The target is a bacterial type II toxin-antitoxin system YafQ family toxin.

Target sequence: MMKIRFKKSFWKYYAKLTSKQRKAVDRAIVIFRKDPFSPKLRNHSLRGKLSDERSIVAGYDLRIIFREEGGYCLVIMITVGTHDEVYK

Starting nanobody, numbered sequentially along the chain: QVQLQESGGGSVQAGGSLRLSCVASGSIRGPILMDWYRQAPGKQRELVAGIFGTGFKNYGDFVKGRFTISRDNAKNTVYLQMDSLKPEDTAVYYCAAFVLTPSGTVYEYWGHGTQVTVSS

All structures and outcomes here are computed, so any statement about binding reflects the predicted quality of an interface and has not been tested by experiment.

The first design, Leu33Ile/Val106Asp, scores about level with the starting nanobody, which remains the parent. In CDR1, Leu33 rests against the target's Phe6 and Trp11, whereas isoleucine reaches only Phe6. In CDR3, Val106 also meets the target's Trp11, but the charged aspartate finds no lasting partner. The pose shifts, and new contacts, including a hydrogen bond from framework Tyr37 to the target's Arg33, may offset the losses.

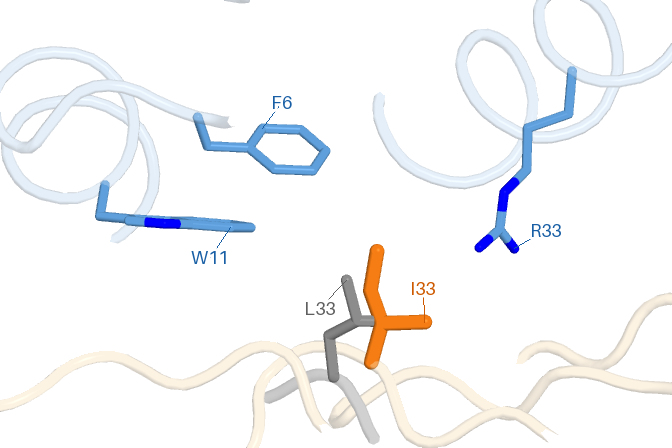
Leu33Ile with the target's Phe6, Trp11 and Arg33; in the close-ups, the old side chain is gray, the new one orange and the target's residues blue. Here and below, any dashes link polar atoms that lie close in one sampled model; the text follows the consensus of the predictions, so the two can differ.

Ile32Phe/Leu100Val scores far above the parent and takes its place. In CDR1, Phe32 keeps the isoleucine's contacts with the target's Trp11 and Tyr14 and adds Phe6, plausibly because a broad ring suits this aromatic cluster. In CDR3, Leu100 only grazes the target's Ala15 and Arg22, while valine settles against Trp11. The binder also repositions, drawing its Leu33 away from that tryptophan, so the gain cannot be assigned to either swap alone.

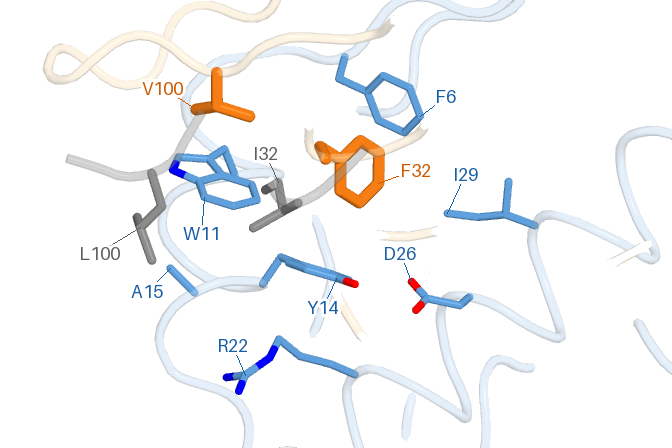
Ile32Phe/Leu100Val with target residues including Phe6, Trp11, Tyr14, Ala15 and Arg22.

With Phe98Val in CDR3, the design scores far below the parent. In the parent's pose, Phe98 lies against Ile4 and Phe6 on the target's strand. Valine loses both and merely brushes Trp11, and the binder's Val106 also parts from Phe6. The small side chain appears unable to span the distance to this hydrophobic surface.

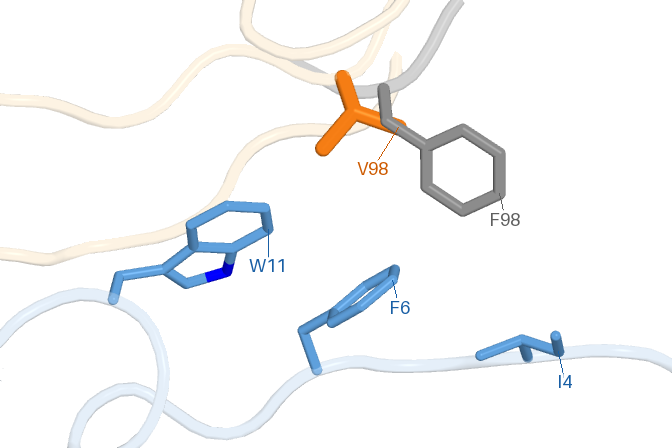
Phe98Val with the target's Ile4, Phe6 and Trp11.

The CDR2 pair Phe52Tyr/Phe56Gln also scores far below the parent. Both phenylalanines lie along a target helix, Phe52 on Asp26, Ile29 and Val30, and Phe56 on Asp26, Arg27 and Val30. The variant yields no reliable pose. An added hydroxyl and an amide may each be costly to bury here, but their effects cannot be separated.

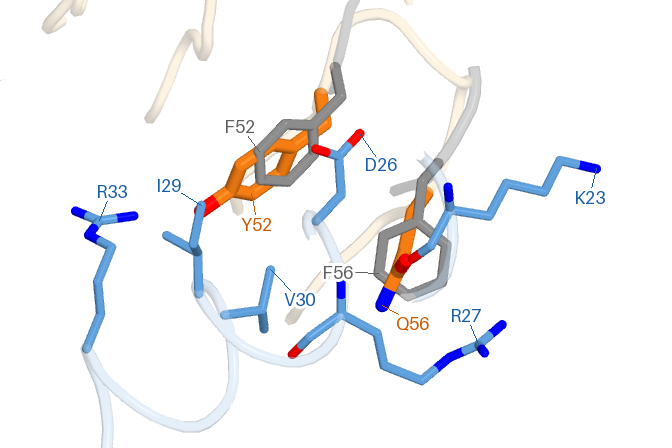
Phe52Tyr/Phe56Gln with target residues including Asp26, Arg27, Ile29 and Val30.

Phe98Met gives a design that scores far below the parent. Methionine is hydrophobic and longer than valine, yet the complex can no longer be modelled with confidence. Taken with the valine result, this suggests that the target's Ile4 and Phe6 call for the flat, rigid ring at this CDR3 position, and that hydrophobicity alone is insufficient.

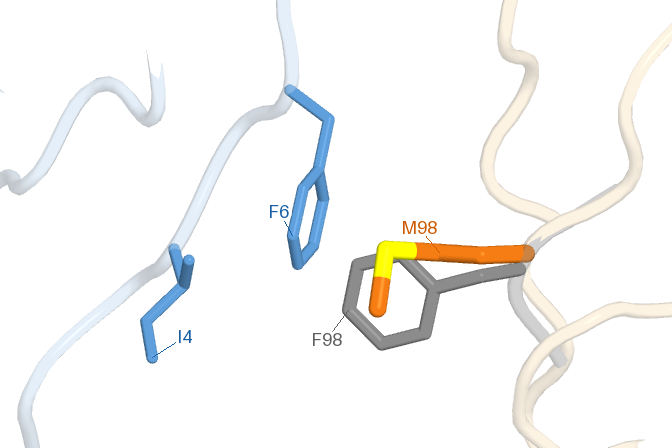
Phe98Met with the target's Ile4 and Phe6.

Introducing Leu33Tyr into CDR1 leaves the design scoring far below the parent. The leucine now makes only glancing contact with the target's Arg33, yet with tyrosine no dependable pose emerges. So slight a contact does not explain the result; the larger ring may disturb the loop that presents the binder's Phe32.

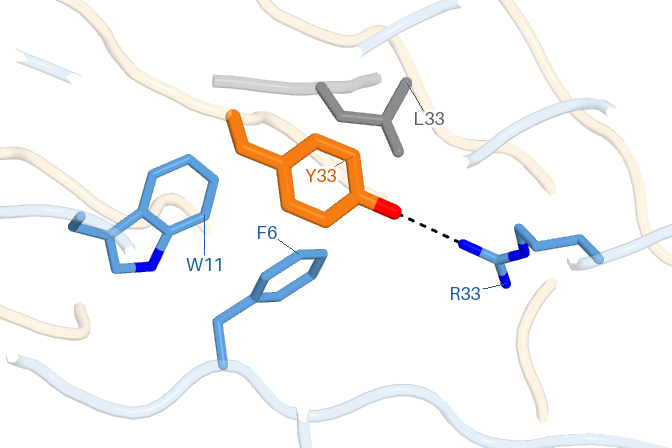
Leu33Tyr with the target's Phe6, Trp11 and Arg33.

Val100Leu/Ser103Gly, both in CDR3, scores far below the parent. Val100 sits against the target's Trp11 and Ser103 scarcely reaches its Lys8, while the variant's placement is uncertain. Leucine may fit less well beside the tryptophan, or glycine may loosen the loop, and the pair does not distinguish these possibilities.

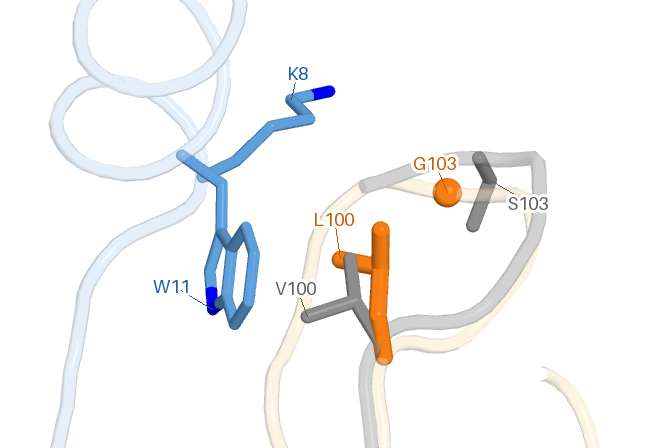
Val100Leu/Ser103Gly with the target's Lys8 and Trp11.

The design carrying Phe52Gly/Thr54Ala in CDR2 scores far below the parent. Glycine removes the ring that covers the target's Asp26, Ile29 and Val30. Alanine removes the hydroxyl of a threonine that hydrogen-bonds to the same Asp26 and leans on Arg22 and Lys23. No credible pose remains, probably because so much of the loop's hold on the helix is removed at once.

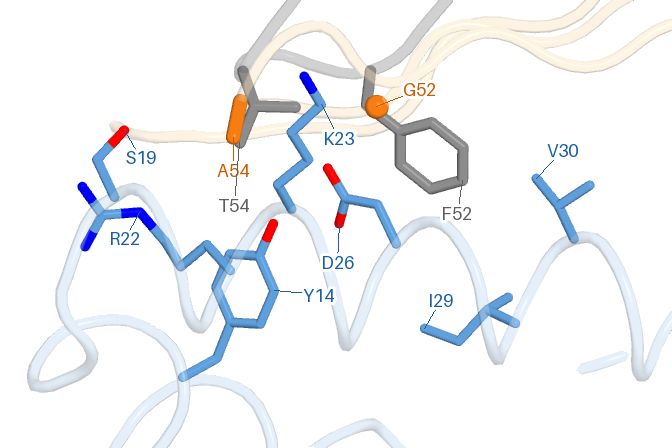
Phe52Gly/Thr54Ala with target residues including Arg22, Lys23, Asp26, Ile29 and Val30.

Leu33Arg in CDR1 scores far below the parent as well. The leucine's marginal contact is with the target's Arg33, so the swap could bring like charges together, although there is no trustworthy pose to confirm this. Since the uncharged tyrosine fares similarly, size or loop shape may matter as much as charge.

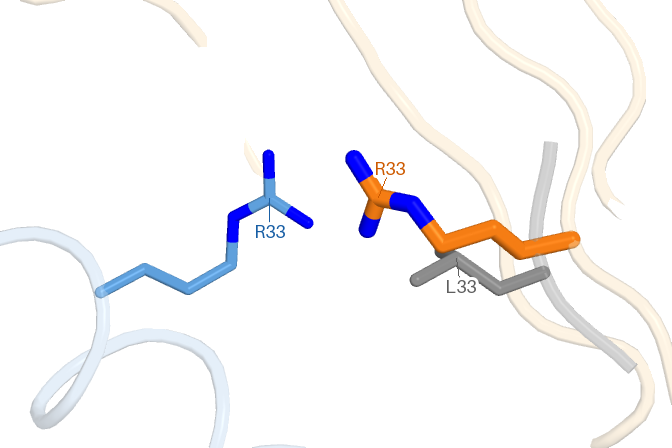
Leu33Arg with the target's Arg33.

With Phe56Val in CDR2, the design scores above the parent and is carried forward. Valine retains the contacts with the target's Asp26 and Arg27 and exchanges Val30 for Lys23, while the binder's Asn58 regains a hydrogen bond to the target's Arg33. A compact nonpolar group seems to fit better than a ring among the carbon stems of these charged side chains.

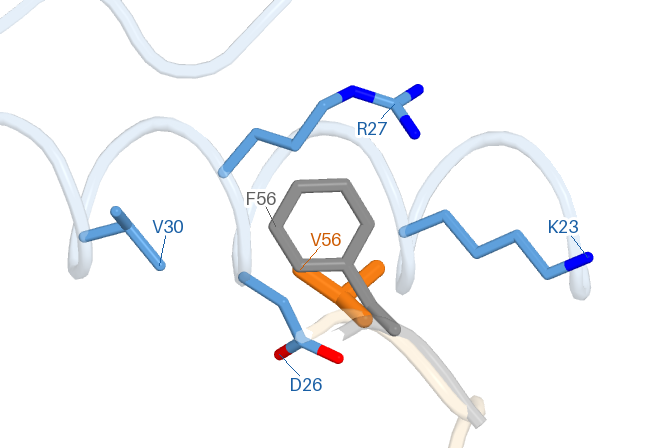
Phe56Val with the target's Lys23, Asp26, Arg27 and Val30.

Phe32Leu/Leu33Glu, in CDR1, scores far below the new parent. It removes the ring that meets the target's Phe6, Trp11 and Tyr14 and puts an acid where leucine skims the target's Arg33. A salt bridge might be expected, but the design has no well-defined pose. Either the lost ring or the new charge could be responsible.

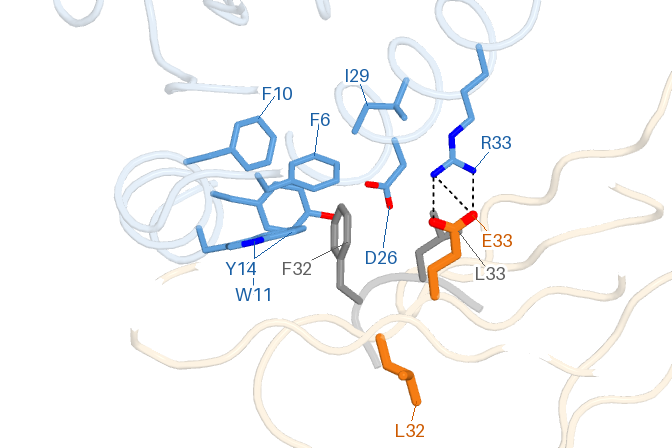
Phe32Leu/Leu33Glu with target residues including Phe6, Trp11, Tyr14 and Arg33.

Combining Val56Thr in CDR2 with Val106Ala in CDR3 produces a design that scores below the parent. Threonine resembles valine in shape but is more polar, and it keeps the target's Asp26 while losing Lys23 and Arg27. Alanine gives up the target's Phe6 and touches Trp11 instead. Both swaps reduce nonpolar surface, and either may account for the decline.

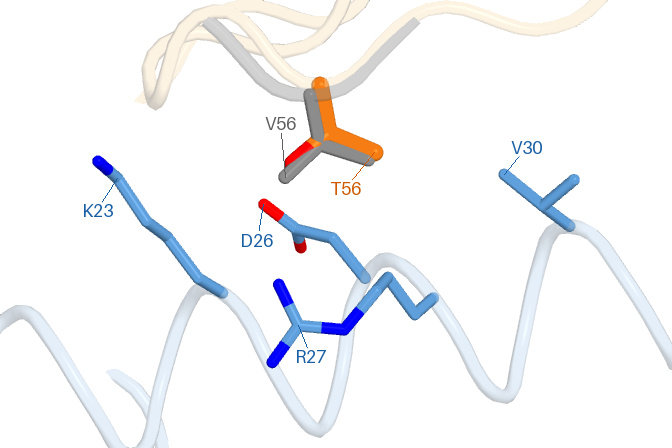
Val56Thr with the target's Lys23, Asp26, Arg27 and Val30.

Val106Ile in CDR3 scores above the parent and succeeds it. Where valine reaches only the target's Phe6, isoleucine spans Phe6 and Trp11, and the binder's Phe32 gains contacts with the target's Phe10 and Ile29. The extra carbon appears to complete the packing around the aromatic cluster, outweighing the loss of contacts from the binder's Leu47 and Asn58 to the target's Arg33.

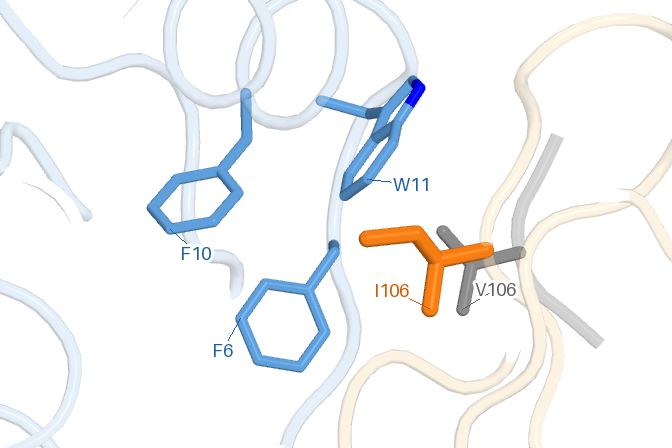
Val106Ile with the target's Phe6, Phe10 and Trp11.

Thr54Ser/Val56Asp in CDR2 scores far below this parent. Serine preserves the hydrogen bond to the target's Asp26 but lacks the threonine's packing against Arg22 and Lys23. Aspartate replaces the valine's contacts along the helix with a negative charge close to that same Asp26. Repulsion is a likely contributor despite the nearby basic residues, though the missing threonine methyl may also matter.

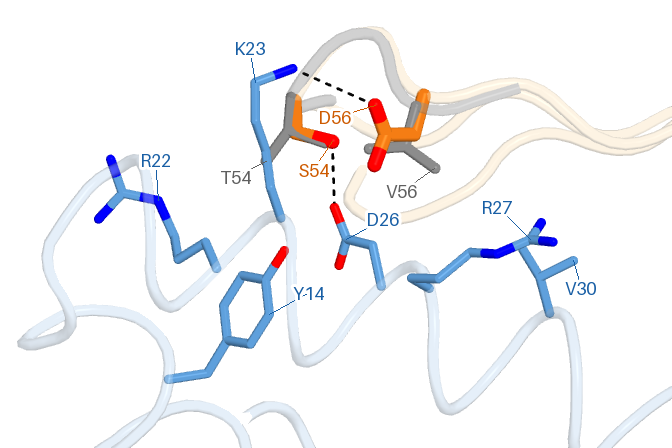
Thr54Ser/Val56Asp with target residues including Arg22, Lys23, Asp26 and Arg27.

On its own, Phe32Asn in CDR1 makes the design score far below the parent. The phenylalanine is by now nested among the target's Phe6, Phe10, Trp11, Tyr14 and Ile29, of which asparagine retains only Trp11. A small polar amide presumably leaves this hydrophobic site underfilled, and the return of the binder's Asn58 hydrogen bond to the target's Arg33 does not compensate.

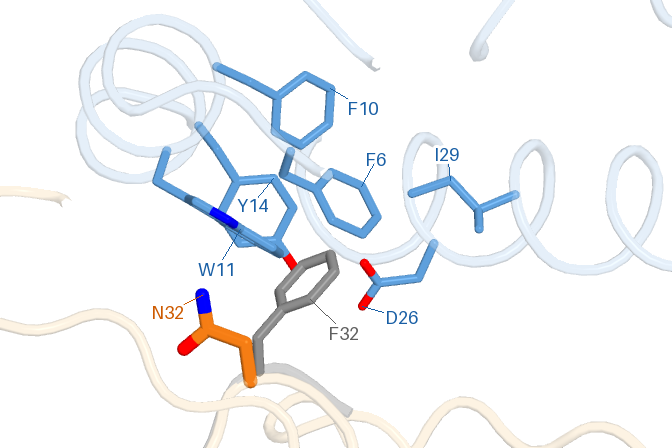
Phe32Asn with target residues including Phe6, Phe10, Trp11, Tyr14 and Ile29.

Val56Ile/Val100Leu, which enlarges a side chain in both CDR2 and CDR3, scores below the parent. Ile56 meets the target's Lys23, Asp26 and Arg27 just as valine does, and Leu100 still meets Trp11, so these contacts do not explain the drop. The binder's Phe32 does lose the target's Ile29, hinting that added bulk at either site eases the surfaces apart.

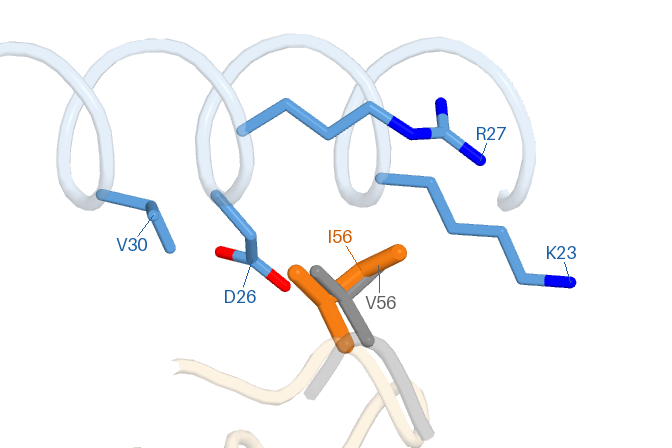
Val56Ile with the target's Lys23, Asp26, Arg27 and Val30.

With Phe52Val in CDR2, the design scores far below the parent. Once the ring lying across the target's Asp26, Ile29 and Val30 is gone, no convincing pose is found. This swap isolates position 52 and suggests that a small hydrophobic group cannot cover this stretch of helix, even though the same exchange helps at the binder's position 56.

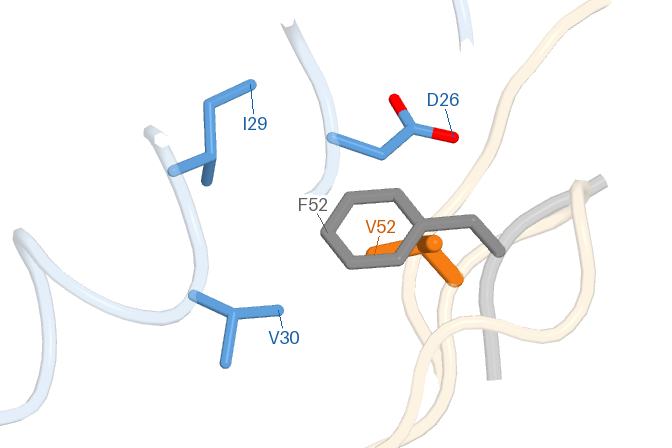
Phe52Val with the target's Asp26, Ile29 and Val30.

Phe32Leu/Ile106Leu scores far below the parent. In CDR1, leucine keeps the target's Trp11 and Tyr14 but loses Phe6, Phe10 and Ile29. In CDR3, Leu106 has the same partners as isoleucine, the target's Phe6 and Trp11, although the binder's Phe98 slips off Ile4. The contacts point mainly to the missing ring at position 32, but altered branching at 106 may contribute.

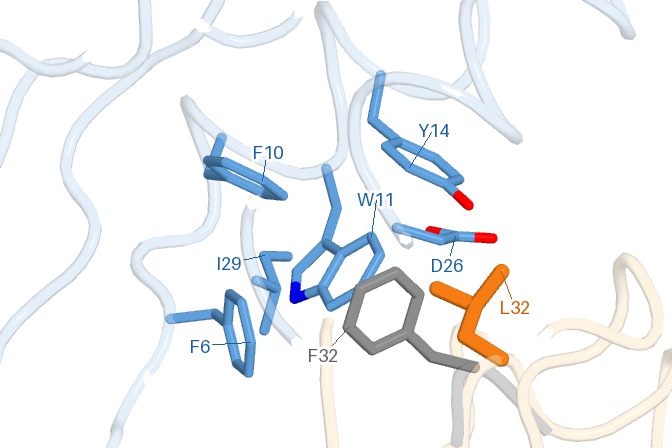
Phe32Leu with target residues including Phe6, Phe10, Trp11, Tyr14 and Ile29.

The best design overall is therefore Ile32Phe/Phe56Val/Leu100Val/Val106Ile, which scores far above the starting nanobody and has a confidently predicted interface.

Its sequence is: QVQLQESGGGSVQAGGSLRLSCVASGSIRGPFLMDWYRQAPGKQRELVAGIFGTGVKNYGDFVKGRFTISRDNAKNTVYLQMDSLKPEDTAVYYCAAFVVTPSGTIYEYWGHGTQVTVSS

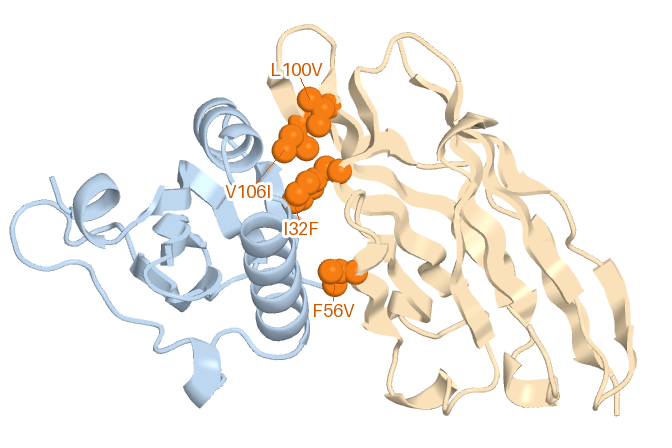
The whole final complex, with the target in pale blue, the binder in pale orange and the side chains that differ from the start as orange spheres.

Against this target, the predictions favor phenylalanine at three binder positions: 32 in the cluster around the target's Trp11, 98 against its Ile4 and Phe6, and 52 across its Asp26, Ile29 and Val30. Branched nonpolar side chains of closely matched size complete the packing, with isoleucine at 106, valine at 56 and, on less direct evidence, valine at 100.

Around this core, the binder's Thr54 hydrogen-bonds to the target's Asp26, Asp35 and Tyr37 engage its Arg33, Asp61 forms a salt bridge with its Lys34, and Tyr37 and Trp110 lie against its Met1, although none of these is tested alone. The predictions argue against replacing any of the three rings, putting a bulky or charged residue at binder position 33, or making position 56 polar, especially with an acid beside the target's Asp26.